# Shaping a nanobody against a bacterial single-stranded DNA-binding protein

The target is a bacterial single-stranded DNA-binding protein: MASFVTDDFFLVSHMMDGLITGRLTGTPEHRSDRNRRPFMVARVRSEASDGTSIPVNVVAFDAQACEVLRNLIEGDAVALRGSFTPKVWIDRQEQPHPVLDVVAHQVMATPEFQDR

The starting nanobody, numbered sequentially along its chain: EVQLLESGGGEVQPGGSLRLSCAASGFTISSYDMSWYRQAPGKQREWVSIILGNGYEAYAESVKGRFTISRDNAKNTLYLQMSSLRAEDTAVYYCARAPPGFLPLFEDDFLYWGQGTLVTVKP

In silico complex, binder last:
């Protein structure tokens, strides 16, 4: 169907894709699904321009993204390109907290994680 | 009101099998992400497996191919089928439930825990 609705970015009405940066809050972990297919999970803390900080839940299936994550540790700076799903979770005191779930298609580490 | 009760632990020889159960009350297990964790003496609690509300399953590298998570929605019960058990599988096993609306990747993401059931793999 020749539609005039552009889907060249899939950022208009079908999905939220984007780039986010932050620092790891823990060491990425290797996991496997039911079919023993590997993936990586991580948590990243990202800071907005107003100083607000949110946790970012990262899941990566792409082999190159997983390889980058496998070599990182807590405190390392990363950039994530992927599919975003914003969520709200409720803590034990019934207070809401923002969180971003990211399926990472690309992960880039910065060279500043190297010891000087 | 939310309660989780593990059972099925015990002593087993290396290479043996056990099935753990986690009876849930106060909620419907198929509506929540549920996980198994374990804690060996002197060690930090570690993640073992998760089943999401939609049925997606994931496993720690140390147990993949040997453990299977499942649930019986009619009995409101979570299971962990363990096979090819090794000495390093000796631990207290806990089931846990995540809060709704949150993808639970790490231990602190779970708000409800059972009391645990001991699995001992004898040398």
């Amino acid at each position: 169907m020749a539609s005039f609705v552009t889907d060249d970015f899939f950022l208009v009405s079908h999905m939220m894709d984007g780039l986010i940066t932050g620092r790891l809050t823990g060491t990425p972990e290797h996991r496997s699904d039911r079919n023993r297919r590997p993936f990586m999970v991580a948590r990243v803390r990202s800071e907005a321009s107003d100083g607000t900080s949110i946790p970012v839940n990262v899941v990566a299936f792409d082999a190159q993204a997983c390889e980058v994550l496998r070599n990182l540790i807590e405190g390392d700076a990363v950039a994530l390109r992927g599919s975003f799903t914003p969520k709200v979770w409720i803590d034990r005191q019934e207070q809401p907290h923002p969180v971003l779930d990211v399926v990472a298609h690309q992960v880039m580490a910065t060279p500043e994680f190297q010891d000087r | 009101e939310v309660q989780l009760l593990e059972s099925g632990g015990g002593e087993v020889q290396p290479g043996g099998s056990l099935r753990l159960s986690c009876a849930a009350s106060g909620f419907t297990i198929s509506s929540y992400d549920m996980s198994w964790y374990r804690q060996a003496p002197g060690k930090q609690r570690e993640w073992v497996s998760i089943i999401l509300g939609n049925g997606y399953e994931a496993y720690a590298e140390s147990v993949k191919g040997r453990f299977t998570i499942s649930r019986d929605n009619a009995k409101n019960t979570l299971y962990l089928q363990m096979s090819s058990l090794r000495a390093e599988d000796t631990a207290v096993y806990y089931c846990a439930r995540a809060p709704p609306g949150f993808l639970p990747l790490f231990e602190d993401d779970f708000l409800y825990w059972g009391q645990g059931t001991l699995v001992t793999v004898k040398p």

All structures and binding effects described here are computed predictions rather than measurements.

## CDR2 and the near end of CDR3

Is the pair Y56L and E57D deleterious to binding?

Prediction: yes, deleterious. In the starting design, our first reference, CDR2's Tyr56 rests against target Asp33, while Glu57 holds target Arg34 through a salt bridge and a backbone hydrogen bond. The mutant cannot be placed reliably on the target. Losing the ring or shortening the acid could be responsible.

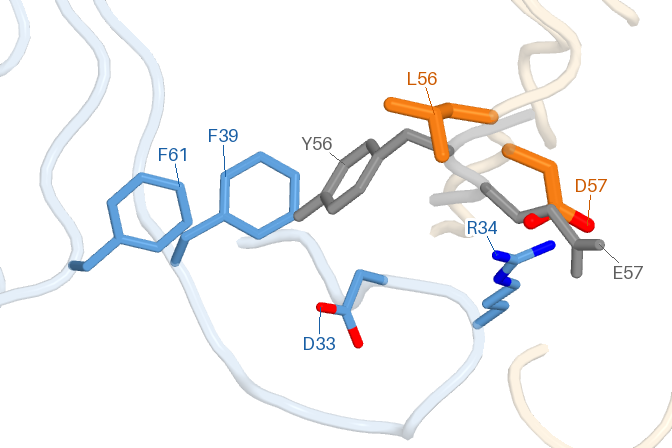
Y56L and E57D near target Asp33, Arg34 and Phe39, with old side chains gray, new ones orange and target residues blue. Each close-up shows one of several predicted models, with close polar atoms joined by dashes; the text follows the consensus of the predictions, so the two can differ.

What is the expected effect of P100K on binding?

Prediction: enhanced binding. Pro100 in CDR3 has no lasting contact with the target, whereas lysine grazes target Val88, Trp89 and Ile90. Such light contact explains little, and releasing proline's constraint on the loop may also matter. This mutant becomes the reference.

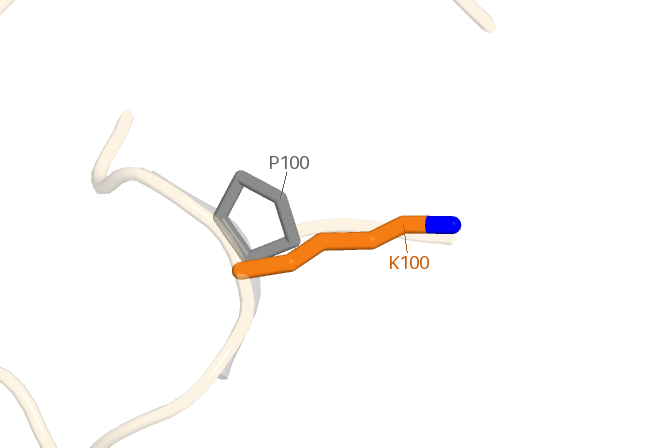
P100K, with no target residue near enough to be drawn.

Does A58V weaken or strengthen the nanobody's grip?

Prediction: it weakens it greatly. Ala58 in CDR2 sits against target Phe39. Valine keeps that contact and also reaches target Arg31. Nearby, binder Tyr56 gains a hydrogen bond to target Asp33, while binder Glu61 stops leaning on target His30. The branched side chain may be too bulky here, forcing its neighbors to adjust.

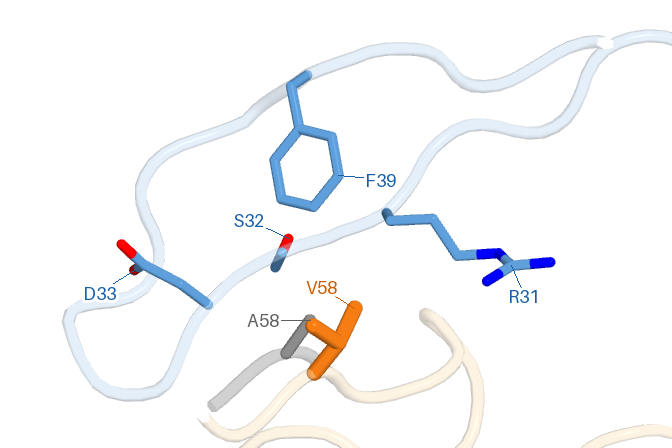
A58V beside target Arg31, Ser32, Asp33 and Phe39.

## The hydrophobic stretch of CDR3 and the flank of CDR2

Do F102Y and L105D together harm binding?

Prediction: yes, severely. In the reference, CDR3's Phe102 lies against target Trp89 and Val99. Binder Leu105 meets target Val41 and Asn57 and has a backbone hydrogen bond with target Arg31. The mutant has no dependable bound arrangement. Burying a charge beside a valine is a likely cost, though the tyrosine's added hydroxyl could contribute.

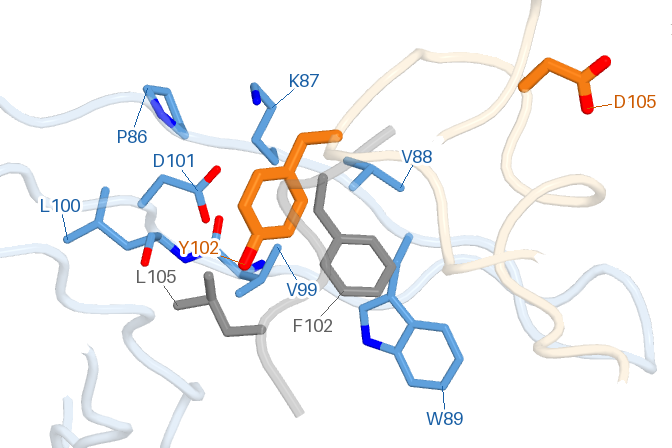
F102Y and L105D laid onto the earlier design's pose, with target residues including Trp89, Val99 and Asp101.

How is Y56R expected to affect binding?

Prediction: diminished binding. Tyrosine at this CDR2 position touches target Asp33, so arginine might seem a natural salt-bridge partner. Instead it finds no stable contact, and neighboring Glu57 loses its backbone hydrogen bond with target Arg34. Opposite charges need suitable geometry to pair, and the ring may help position this stretch of backbone.

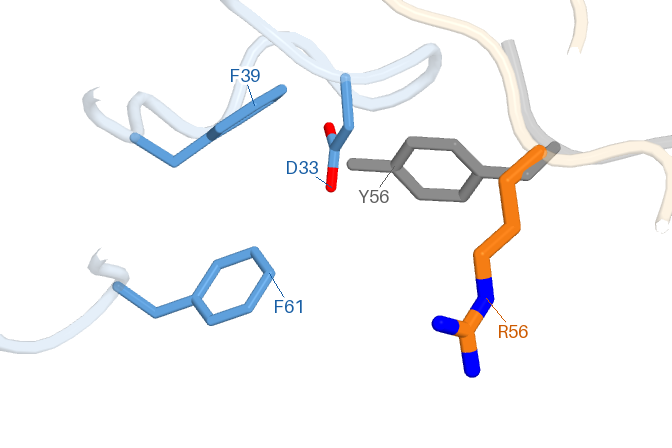
Y56R near target Asp33, Phe39 and Phe61.

Does G101W loosen or tighten the hold on the target?

Prediction: it loosens it. Gly101 in CDR3 only brushes target Lys87 and Val88, and tryptophan does no more despite its size. The contacts do not explain the loss. Glycine may allow a loop shape that a large residue resists.

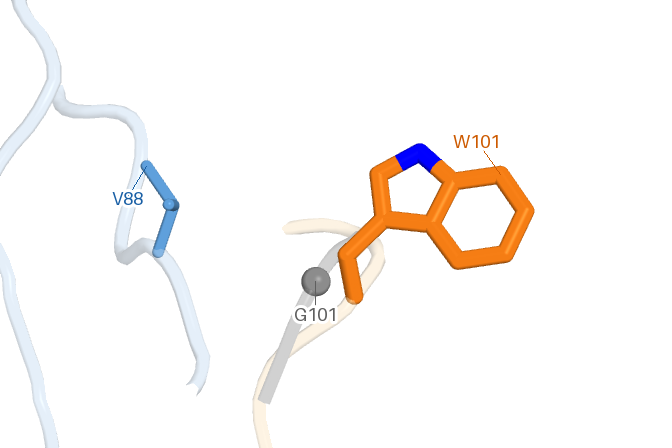
G101W beside target Val88.

Is combining L105V with Y112E detrimental to binding?

Prediction: yes, strongly. In CDR3, Val105 keeps leucine's backbone hydrogen bond with target Arg31 and its contact with Val41, but trades target Asn57 for Ala42. Binder Tyr112 rests on target Arg92, whereas glutamate fails to engage it. Binder Phe106 gains contact with target Gly26. Either the shorter hydrophobic side chain or the missing ring could account for the drop.

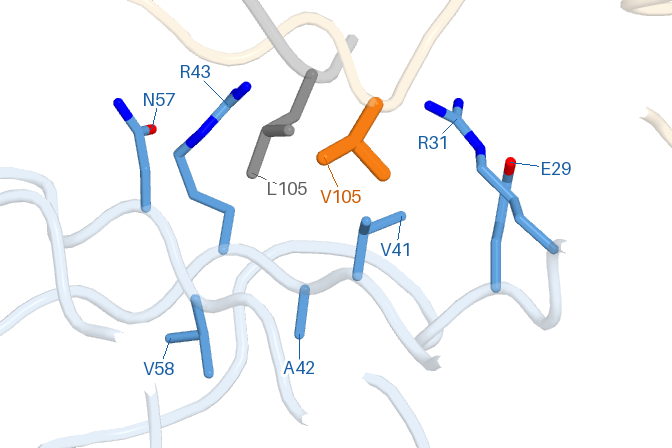
L105V among target residues including Arg31, Val41, Ala42 and Asn57.

What should F102Q with F106M do to binding?

Prediction: reduce it. Both CDR3 rings give way to flexible chains that cover less of the target. Gln102 keeps target Trp89 but loses Val99, and Met106 keeps target Ala42 and Arg43 but loses Glu29. Framework Glu61 also gives up contact with target His30 and a hydrogen bond to Ser32. Broad rings seem to suit these strands, although the two changes cannot be separated.

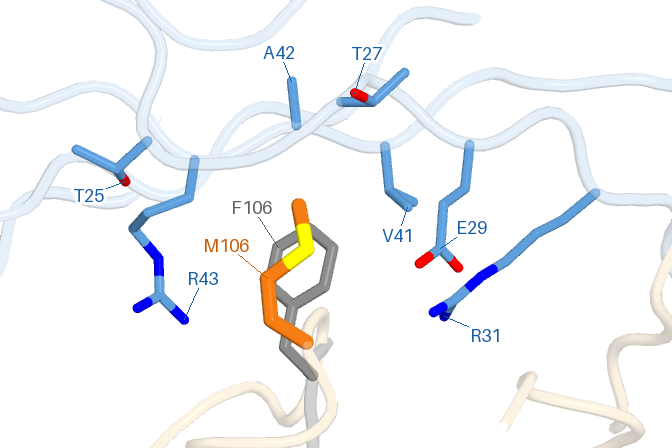
F106M with target residues including Glu29, Val41, Ala42 and Arg43.

Is the grip weaker or stronger with L52R?

Prediction: stronger. Neither leucine nor arginine at this CDR2 position touches the target consistently, so direct contacts offer no explanation. One possibility is that a charged side chain suits a spot facing water. L52R joins P100K in the reference.

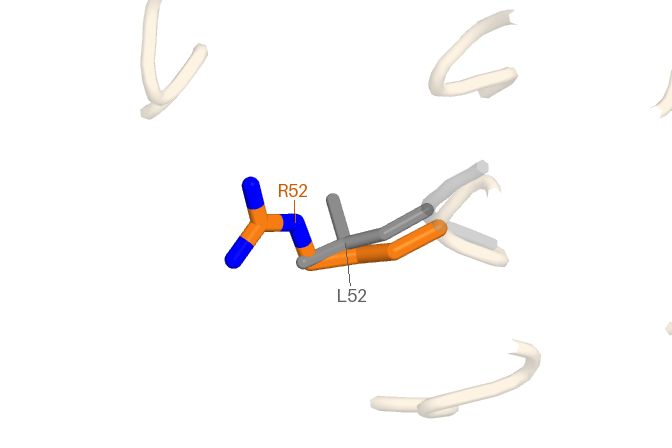
L52R, with no target residue close enough to appear.

Is F102L deleterious to binding?

Prediction: yes, deleterious. Phe102 in CDR3 spans target Trp89 and Val99, while leucine reaches only Trp89. Binder Leu111 also loses its own contact with that tryptophan. Because this change comes alone, it suggests that being hydrophobic is not enough here: the ring's reach and flat shape probably count.

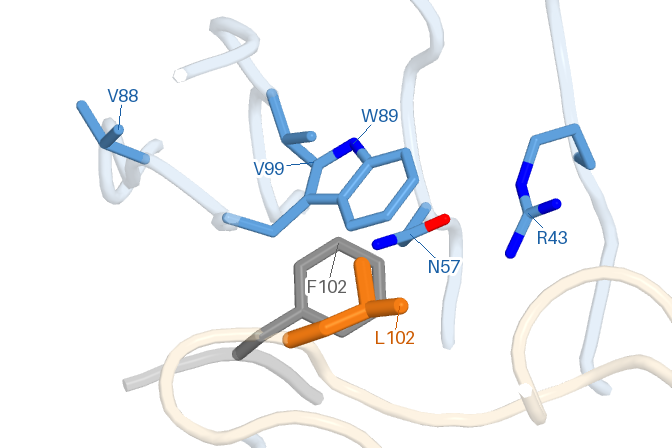
F102L near target residues including Trp89 and Val99.

What effect is expected from G101W together with F106R?

Prediction: greatly diminished binding. In the reference CDR3, Gly101 skims target Lys87 and Val88, and Phe106 covers target Glu29, Val41, Ala42 and Arg43. No trustworthy placement emerges for the mutant. G101W alone costs less in an earlier reference, so F106R probably adds damage, perhaps by putting a positive charge on a partly nonpolar patch beside target Arg43.

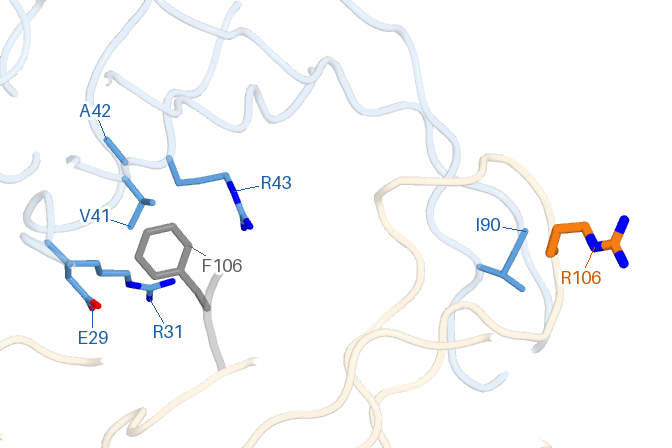
F106R laid onto the earlier design's pose, near target Glu29, Val41, Ala42 and Arg43.

## The CDR2 strand and the far end of CDR3

Do Y56F and L111D together weaken or strengthen the grip?

Prediction: they strengthen it. Without the hydroxyl, CDR2's Phe56 keeps target Asp33 and adds Phe39. In CDR3, Asp111 exchanges leucine's contacts with target Trp89, Asp91 and Arg92 for a backbone hydrogen bond with Arg92.

Elsewhere, target Arg43 gains contact with binder Phe102 and a backbone hydrogen bond with Leu103. Binder Phe106 loses target Val41, and binder Arg52 comes near the similarly charged target Lys87. The gains apparently outweigh these costs, but neither change can take sole credit. Both enter the reference.

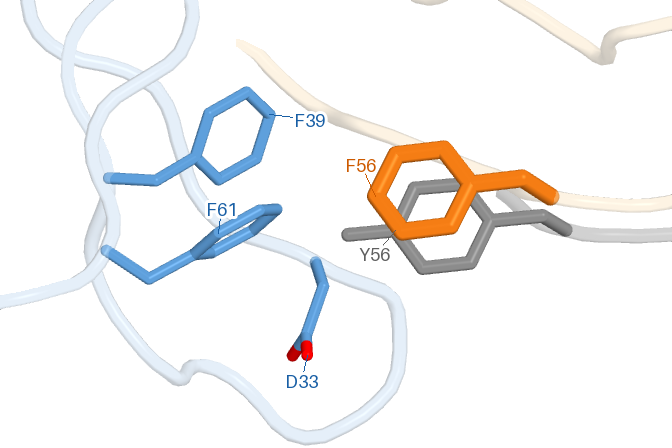
Y56F beside target Asp33, Phe39 and Phe61.

Does Y59D combined with D109G hurt binding?

Prediction: yes, badly. In CDR2, Asp59 preserves the backbone pairing with target Ser32 but lacks tyrosine's contact with Arg34. In CDR3, Gly109 cannot make aspartate's salt bridge to target Arg43.

The nanobody settles into a different position, where its Asp108 takes over that bridge and its Phe102 and Leu103 let go of Arg43. Binder Gly101 gains a backbone hydrogen bond with target Lys87, binder Arg52 moves away from that lysine, and binder Phe106 regains target Val41. These substitutes seem unable to replace what is lost.

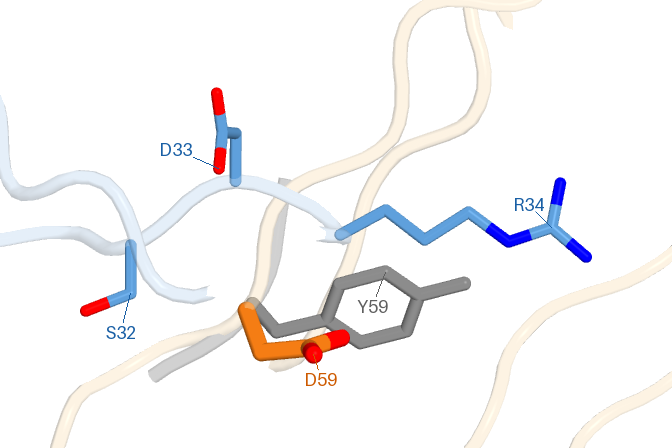
Y59D next to target Ser32, Asp33 and Arg34.

What is D111P expected to do to binding?

Prediction: diminish it. Proline keeps this CDR3 position's backbone hydrogen bond with target Arg92 and also nestles against that residue, but binder Leu103 loses contact with target Asp101. Proline's rigidity may distort the loop, or the negative charge may be useful near the arginine.

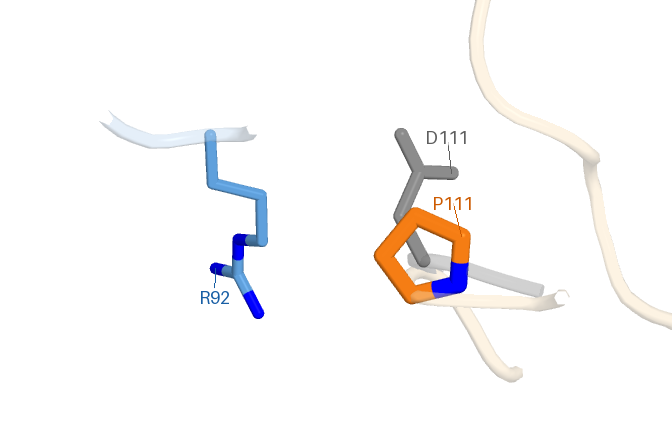
D111P beside target Arg92.

Do F56W and E57W loosen or tighten the hold?

Prediction: they loosen it. In CDR2, Trp56 touches target Asp33 and Phe39 just as phenylalanine does. Trp57 retains the backbone pairing and contact with target Arg34 but cannot form the salt bridge, a plausible cost that this pair does not isolate.

Further off, binder Glu61 loses its hydrogen bond to target His30, and binder Leu103 switches its backbone hydrogen bond from target Arg43 to Asn57. Binder Tyr59 and Phe106 add contacts with target Ser32 and Val41, respectively.

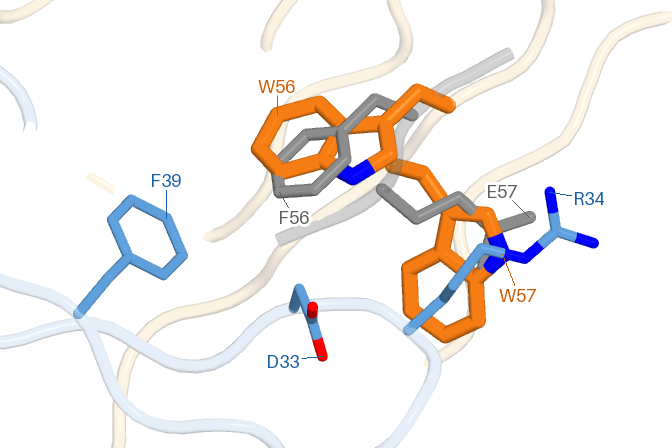
F56W and E57W with target Asp33, Arg34 and Phe39.

Is A58Y harmful to binding?

Prediction: yes, very. Tyrosine keeps alanine's contact with target Phe39 and extends to Asp33, apparently at the expense of its CDR2 neighbors. Binder Phe56 loses both of those residues, and Glu57 no longer lies against target Arg34. As with valine, the likely lesson is that this position has little spare room.

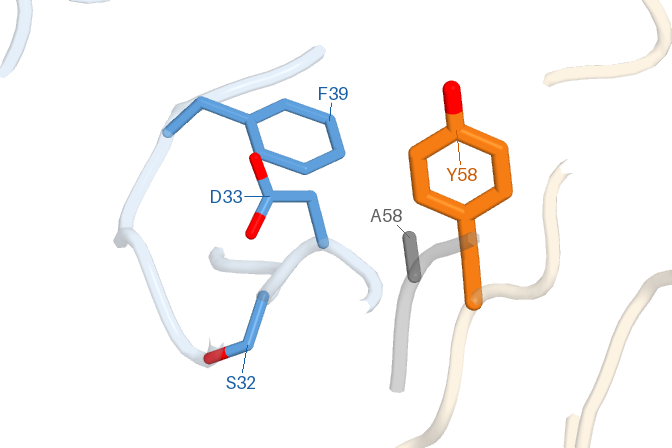
A58Y near target Ser32, Asp33 and Phe39.

## The whole interface

The best design carries L52R, Y56F, P100K and L111D. It is predicted to bind far better than the starting nanobody, with a confidently modelled interface.

Its sequence: EVQLLESGGGEVQPGGSLRLSCAASGFTISSYDMSWYRQAPGKQREWVSIIRGNGFEAYAESVKGRFTISRDNAKNTLYLQMSSLRAEDTAVYYCARAPKGFLPLFEDDFDYWGQGTLVTVKP

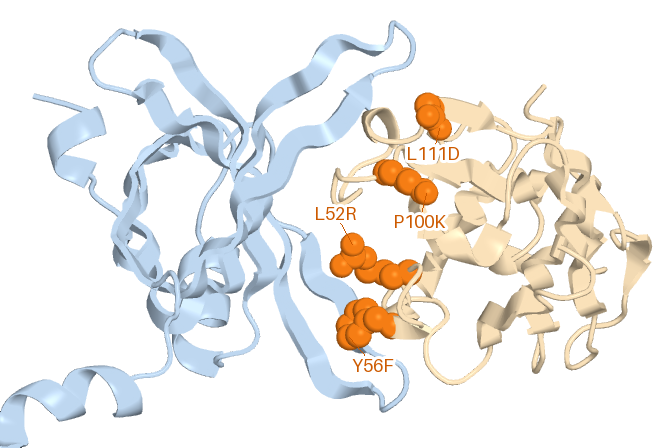
The final complex, with the target pale blue, the binder pale orange and side chains that differ from the start as orange spheres.

What does this target want from a binder? Along CDR2, the predictions favor backbone pairing with target Ser32 and Arg34, supported by phenylalanine at binder position 56, a small alanine at 58, and Glu57 and Tyr59 against target Arg34. Framework Trp47, Glu61 and Lys64 border this patch but remain untested.

In CDR3, they favor phenylalanines at 102 and 106 and leucine at 105, covering the target's strands around Trp89, Val99 and Val41 to Arg43, with the untested Leu103 alongside. Binder Asp109 supplies a salt bridge to target Arg43, and Asp111 a backbone hydrogen bond with target Arg92. Several of these preferences rest on paired changes. Binder Arg52 and Lys100 are each favored despite little direct contact.

The predictions argue against extra bulk at binder positions 58 and 101, arginine at 56, proline at 111, losing the ring at 102, and probably charges at 105 or 106. A side chain that touches more of the target is a poor bargain if it unseats its neighbors.